Designing a minibinder against a RelE/ParE family toxin

A phenylalanine on a strand stands out in an otherwise arginine-rich site on the target, a type II toxin-antitoxin system RelE/ParE family toxin from Pseudomonadota. All structures and binding outcomes here are computed predictions, and none comes from an assay.

The target sequence is MKISWRPRAADDFDALITTSNSGHVAHASRDKSLVETRIQQIIRFDTLGRKTRRVGVRELHIEGTPYVVVSQRIDEEILILRMFSNGSAVQAR

The starting binder, a helical protein of 87 residues, is MPPPTEEEIERFARENREILQALAQAIANTDFKLFNALLKKFEAIKSDPRKRELAIGAAELMEEQAEKEGDEDLAEGYFILAIMFRN

Modelled complex:
């Protein structure tokens, strides 16, 4: 299963990482690689994710992180459309 | 507790139009710093299950309106906002 990121989703992730890491740019690049690896692992075990109102569009929680990706499956490819933080767990403390 | 009626959702959307639109627009602009600041002003809605259900419905209604107006980025902002309220 191939994973691609829409430019907007890559921008979402960069913005989220910057907010979370307080401007540590090198950490942001490393964290992006780790999250992408985690997404590939999650899709291997659970490719469906939770259904949304938009047909073919799913929300996928990234295990061990506050991040949620919104994805669309097209044949053998998963396209990441948007990404956001369900980070109320971190913020709620 | 019964689900919110269409009339309750429409009233909630009207009464909270500015803050809901600002939240969705922040998402559309990938401005999560602003989004989080705005969300703190809306904090009581996250802690009240009834108001959260109303906010989800309102975001979905406003998504449909933005689509009709051709503002796809704002419509997507409302779409993501509803998902965020649901989580």
């Amino acid at each position: 299963m191939k994973i691609s990121w829409r430019p907007r989703a890559a921008d979402d992730f960069d913005a989220l990482i910057t907010t979370s890491n307080s401007g540590h740019v090198a950490h942001a690049s490393r964290d992006k690689s780790l999250v992408e690896t985690r997404i590939q692992q999650i899709i291997r075990f659970d490719t469906l994710g939770r259904k949304t109102r938009r047909v073919g569009v799913r929300e996928l929680h990234i295990e061990g992180t506050p991040y949620v990706v919104v994805s669309q499956r097209i044949d053998e490819e998963i396209l990441i459309l948007r990404m956001f933080s369900n980070g109320s767990a971190v913020q709620a403390r | 507790m019964p689900p919110p009626t269409e009339e309750e959702i429409e009233r909630f959307a009207r009464e909270n139009r500015e803050i809901l639109q600002a939240l969705a627009q922040a998402i559309a602009n990938t401005d999560f710093k602003l989004f989080n600041a705005l969300l703190k002003k809306f904090e009581a809605i996250k802690s009240d299950p009834r108001k959260r259900e109303l906010a989800i419905g309102a975001a979905e209604l406003m998504e449909e309106q933005a689509e009709k107006e051709g503002d796809e980025d704002l419509a997507e902002g409302y779409f993501i906002l509803a998902i965020m309220f649901r989580n």

That phenylalanine, target F84, lies against binder I80, I83 and M84 on helix 5. Glutamates on binder helix 4 face target R53 and R54, while binder T30 and F32 meet the target helix around D12. Each variant is made from, and compared with, the parent sequence, meaning the best design so far. Mutations carry forward only when a variant becomes the parent.

I27V/K46G/E64D/E76R is predicted to impair binding severely. On binder helix 5, E76 forms salt bridges with target R6 and R82, whereas R76 only grazes target R54. A positive charge among arginines is the likely problem, since binder V27 and D64 keep their predecessors' contacts and position 46 has no steady partner.

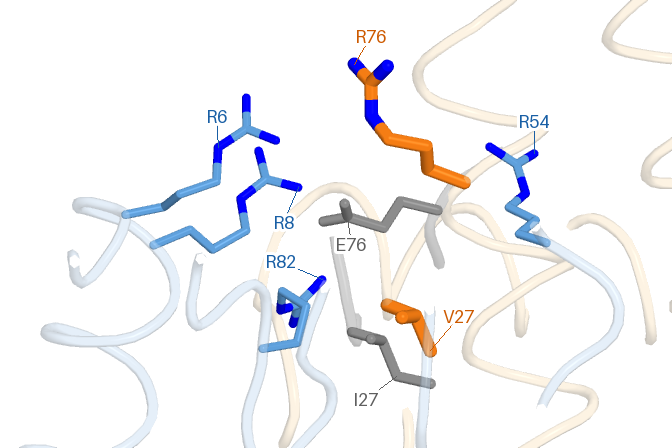
E76R and I27V near target R6, R8, R54 and R82, with old side chains gray, new ones orange and target residues blue. Each close-up shows one of several predicted models, with close polar atoms joined by dashes; the text goes by what most predictions agree on, which may be fewer bonds.

E60D/A75I leaves computed binding about the same. The shorter binder D60, on helix 4, rests against target R53 but loses the salt bridge, while I75 on helix 5 gains a backbone hydrogen bond to target R54. Other contacts come and go, and the changes may cancel out.

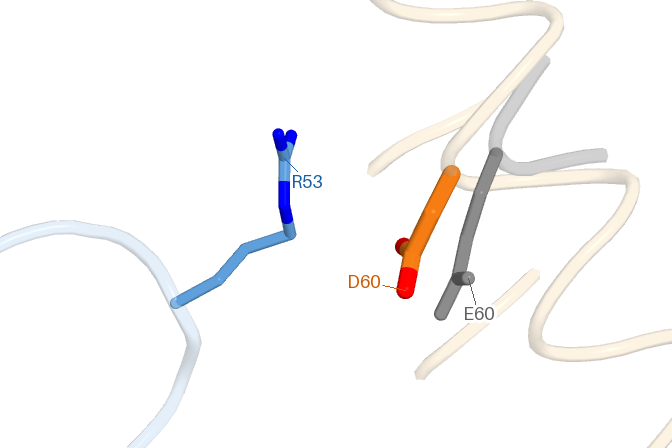
E60D beside target R53.

With F79L/R86P, the modelled interaction gets much weaker. In the parent, binder F79 on helix 5 nestles against target T52, R54 and V57, and binder R86 brushes target R50. The variant cannot be placed reliably on the target. Leucine may fill the ring's space poorly, and proline may disturb the end of the helix.

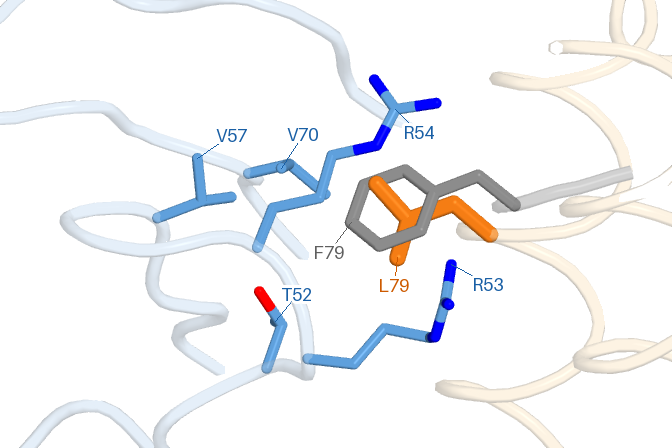
F79L among target T52, R54, V57 and V70.

E63S/A75V/E76P/F79W brings a large predicted loss. No dependable complex emerges, so only the old contacts offer clues. The binder gives up the salt bridges from E63 to target R53 and R54 and from E76 to target R6 and R82. Helix 5 also takes on a proline and a bulkier ring, either of which could spoil its fit.

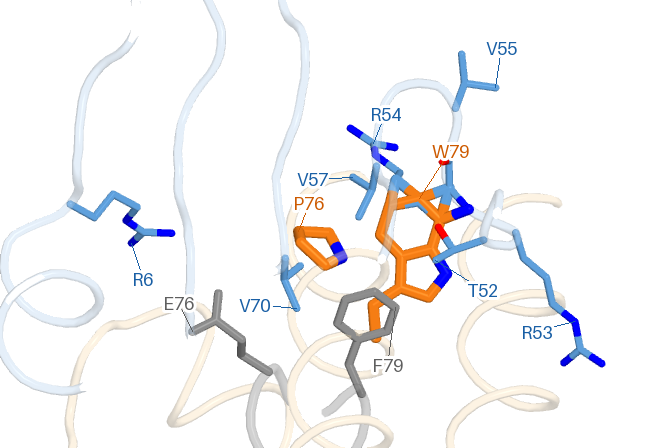
F79W and E76P with target R6, T52, R54 and V57.

I27L/I83L is predicted to improve binding and becomes the parent sequence. Binder L27 on helix 1 keeps the backbone hydrogen bond to target R82. Binder position 83 stays against target F84 but trades target E59 for T52. Leucine branches farther from the backbone than isoleucine and may fit this surface better, though neither mutation is tested alone.

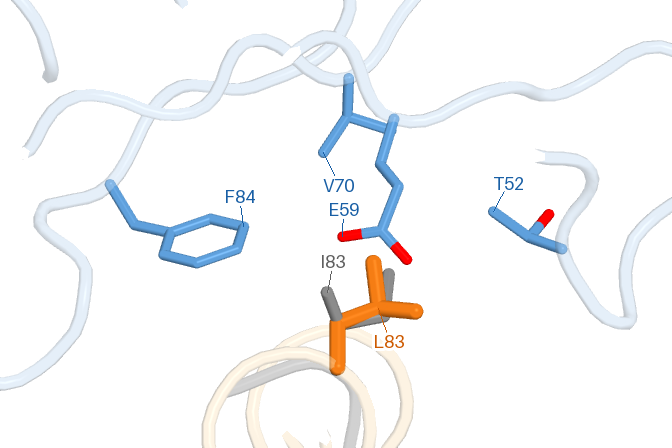
I83L with target T52, E59, V70 and F84.

Computed binding goes down sharply with E60R/E63R/F79A/N87Q. Binder helix 4 now carries arginines where it faced target R53 and R54, alanine removes the F79 ring, and glutamine lengthens the terminal residue that hydrogen bonds to target E59. Repulsion and lost packing are plausible causes, but the variant's position on the target is uncertain.

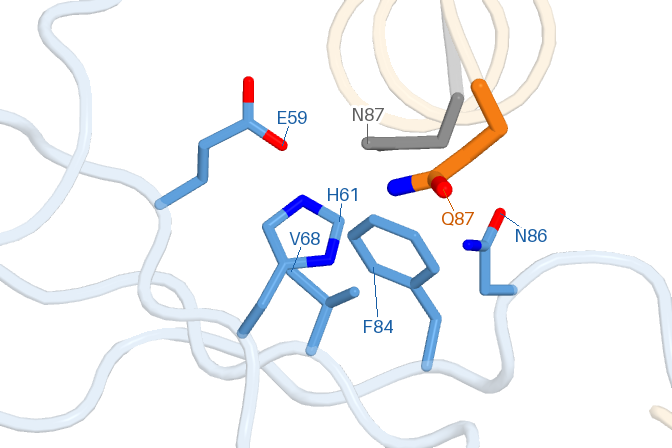
N87Q, overlaid on the parent's pose, near target E59, V68, F84 and N86.

A28Q/E76Q/F79S/M84F makes the modelled interaction far weaker. Binder Q76 lacks the charge that paired with target R6 and R82, and the small, polar S79 is unlikely to cover target T52 and V57. Without a trustworthy complex, the effects of binder Q28 and the binder's new phenylalanine cannot be read.

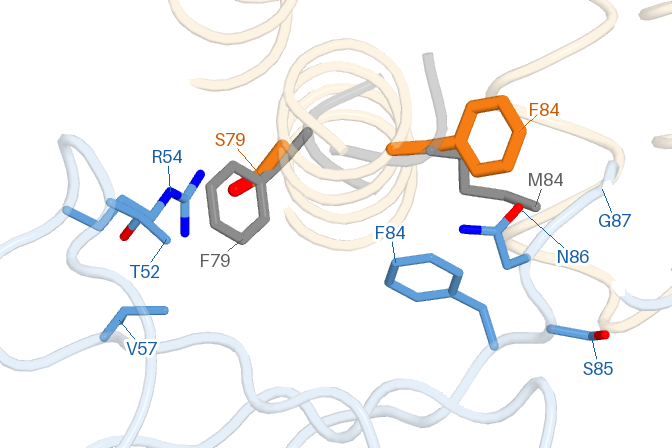
M84F and F79S with target T52, R54, V57 and F84.

For E60D/E63K/F79Y/L83I, the predicted loss is large. Binder positions 60 and 63 let go of the target's R53 and R54 loop, and the salt bridges from binder E64 and E67 vanish too. Binder Y79 only skims target V57 and V70. The lysine probably repels the loop, and tyrosine's hydroxyl may be unwelcome where phenylalanine sat.

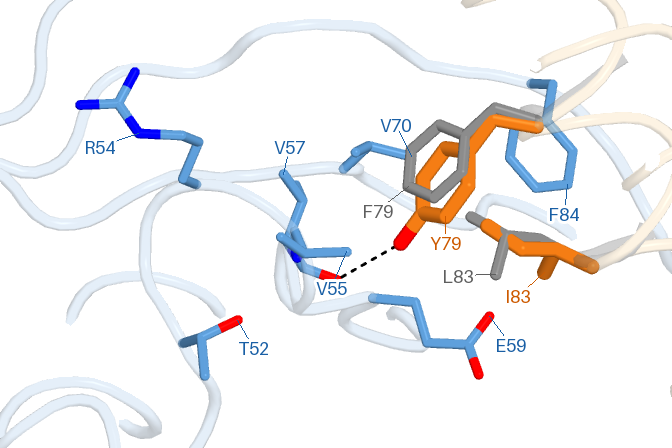
F79Y and L83I with target T52, V57, E59, V70 and F84.

F32A/E67Q/E76I/M84L is expected to impair binding greatly. On binder helix 2, alanine removes the ring that lies on target D12, A15 and L16. Binder Q67 and I76 cannot form the parent's salt bridges to target R54, R6 and R82. Any of these losses could explain why no convincing bound arrangement appears.

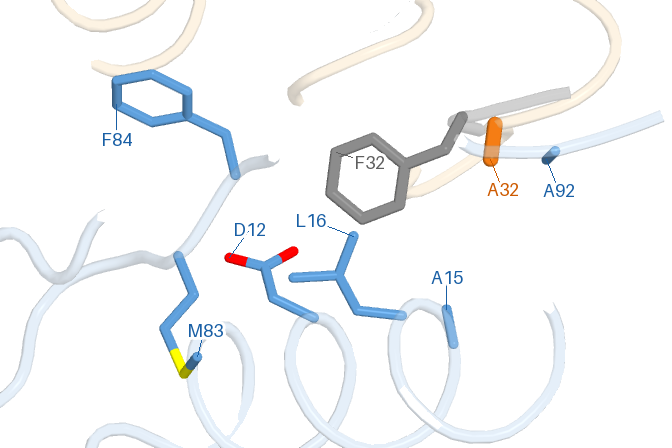
F32A facing target D12, A15 and L16.

A28P/E63D/E76Y/N87Y sends computed binding far down. Binder P28, on helix 1, loses the backbone hydrogen bond to target R8, and binder Y76 leans on target R82 without either of glutamate's salt bridges. Binder D63 keeps its charge pairs and Y87 spreads over target E59, V68, F84 and N86, but this wider packing apparently cannot replace the lost polar contacts.

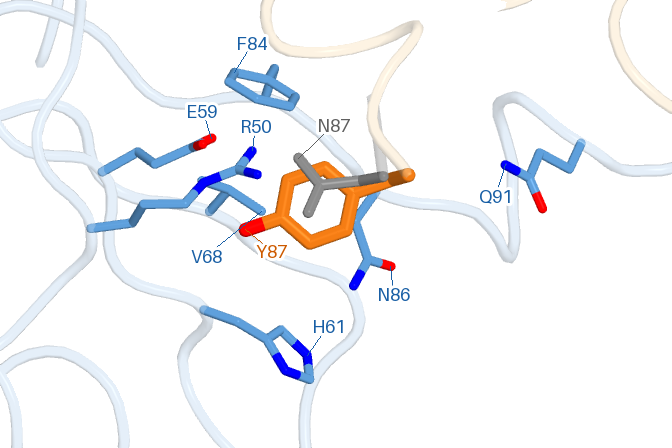
N87Y with target E59, V68, F84 and N86.

K46H/E60Q makes no appreciable difference to predicted binding, and the parent stays. Binder H46, on helix 3, hardly reaches target A92. Binder Q60 lies against target R53 as the glutamate did, suggesting that this position does not need a negative charge. New contacts from binder R86 to target R50, K51 and E59 bring no evident benefit.

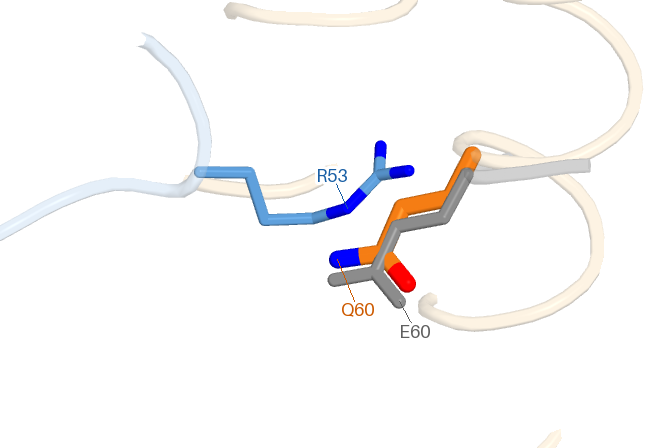
E60Q next to target R53.

The modelled interaction gets weaker with E76L/I80T. Binder L76 has only glancing contact with the target arginines that glutamate paired with, and the more polar T80 keeps target F84 but loses R82. Both changes seem to loosen the hold around target R82.

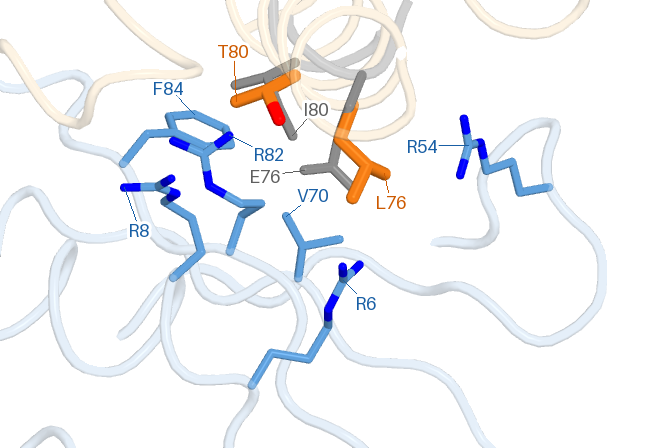
E76L and I80T with target R6, R54, R82 and F84.

T30S/E60Q/E67R/L83I produces a steep predicted loss. Binder R67 puts a positive charge beside target R54 where there was a salt bridge, making repulsion a likely cause. Binder S30, in the loop after helix 1, hydrogen bonds to both target R8 and D12, and Q60 holds its contact. The return to isoleucine at binder position 83 may also contribute.

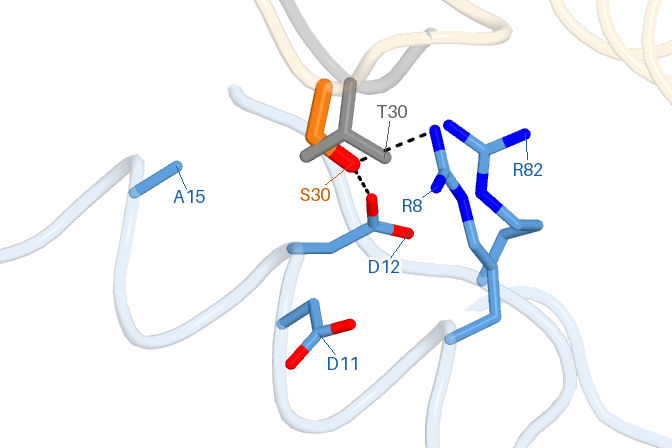
T30S near target R8, D11 and D12.

With F32Q/E60R/D73E/L83I, computed binding drops a long way. Binder Q32 keeps target L16 but leaves D12 and A15, and binder R60 sits close to the like charge of target R53. Binder I83 still lies on target T52 and F84. A new salt bridge from binder E73 to target R8 appears too little to offset the reduced packing and probable repulsion.

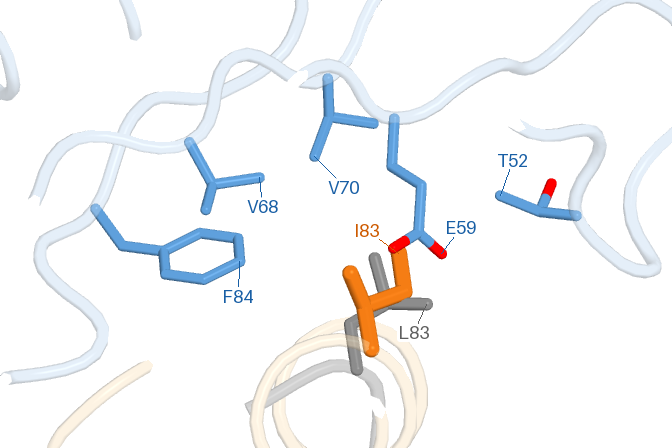
L83I among target T52, E59, V70 and F84.

T30S/E60Q/I80V/M84R gives a predicted gain and becomes the parent sequence. Binder R84 stays against target F84, extends to N86 and hydrogen bonds to the backbone of S85, as suits a long side chain with a polar tip. Binder S30 adds a hydrogen bond to target R8, Q60 and V80 preserve the existing packing, and binder R86 engages target K51 and E59. No single mutation can take the credit. Because T30S/E60Q is tolerated here, its earlier loss alongside E67R/L83I probably stems from that other pair.

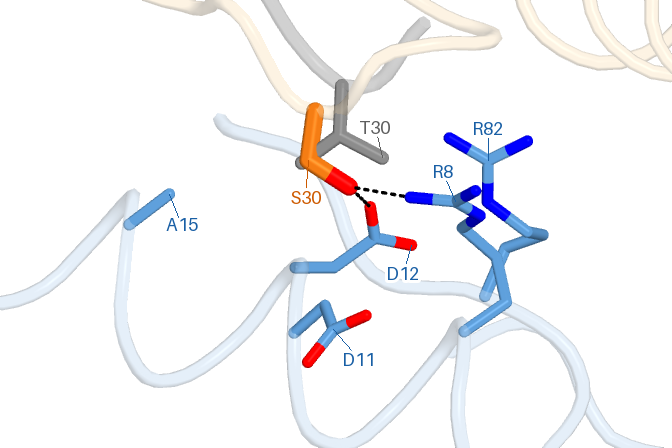
T30S with target R8, D12 and R82.

A28S/E76R/L83Q/N87D is predicted to weaken binding drastically. The variant has no well-defined position on the target. Judging from the parent, binder R76 would face target R6 and R82, D87 would bring a negative charge to target E59, and Q83 would put a polar group against target V70 and F84.

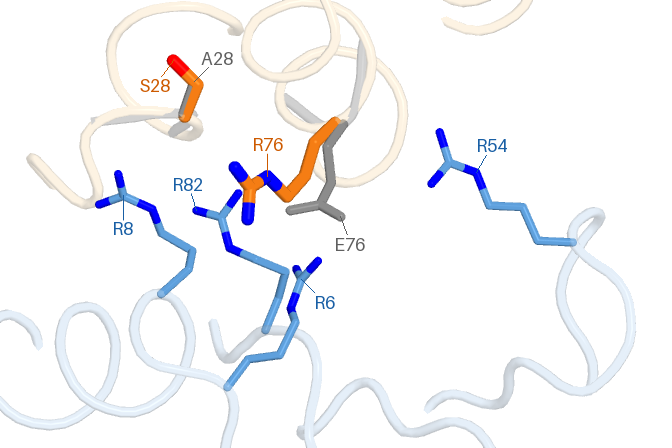
E76R and A28S, overlaid on the parent's pose, near target R6, R8, R54 and R82.

The best design overall carries I27L/T30S/E60Q/I80V/I83L/M84R. Its predicted binding is far stronger than that of the starting binder, and its interface is modelled with confidence.

Its sequence is MPPPTEEEIERFARENREILQALAQALANSDFKLFNALLKKFEAIKSDPRKRELAIGAAQLMEEQAEKEGDEDLAEGYFVLALRFRN

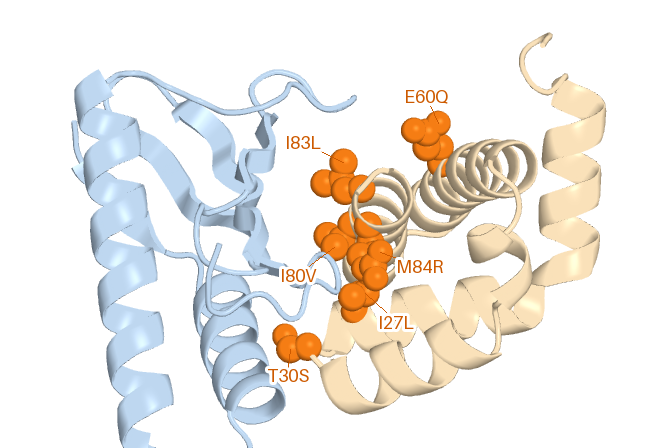
The whole final complex, with the target pale blue, the binder pale orange and side chains that differ from the start as orange spheres.

The predictions favor a binder that pairs acidic side chains with the target's arginines and lays hydrophobic ones across its strands. On the binder, that means glutamate at 76 for target R6 and R82, and acids at 63, 64 and 67 for target R53 and R54, while position 60 accepts neutral glutamine. The favored packing comes from binder F79 against target T52, R54 and V57, an aliphatic residue at 80 and leucine at 83 against target F84, and binder F32 against target A15 and L16. Around the edge, the best design uses the backbone at 27 and 28 to reach target R82 and R8, S30 for target R8 and D12, R84 for the target's S85 backbone, and R86 and N87 for target E59.

The predictions disfavor positive charge at binder positions 60, 63, 67 and 76, every tested replacement of E76, F79 or F32, and proline in the contacting helices. Since the mutations all come in groups, each of these preferences is an inference from the pattern across variants.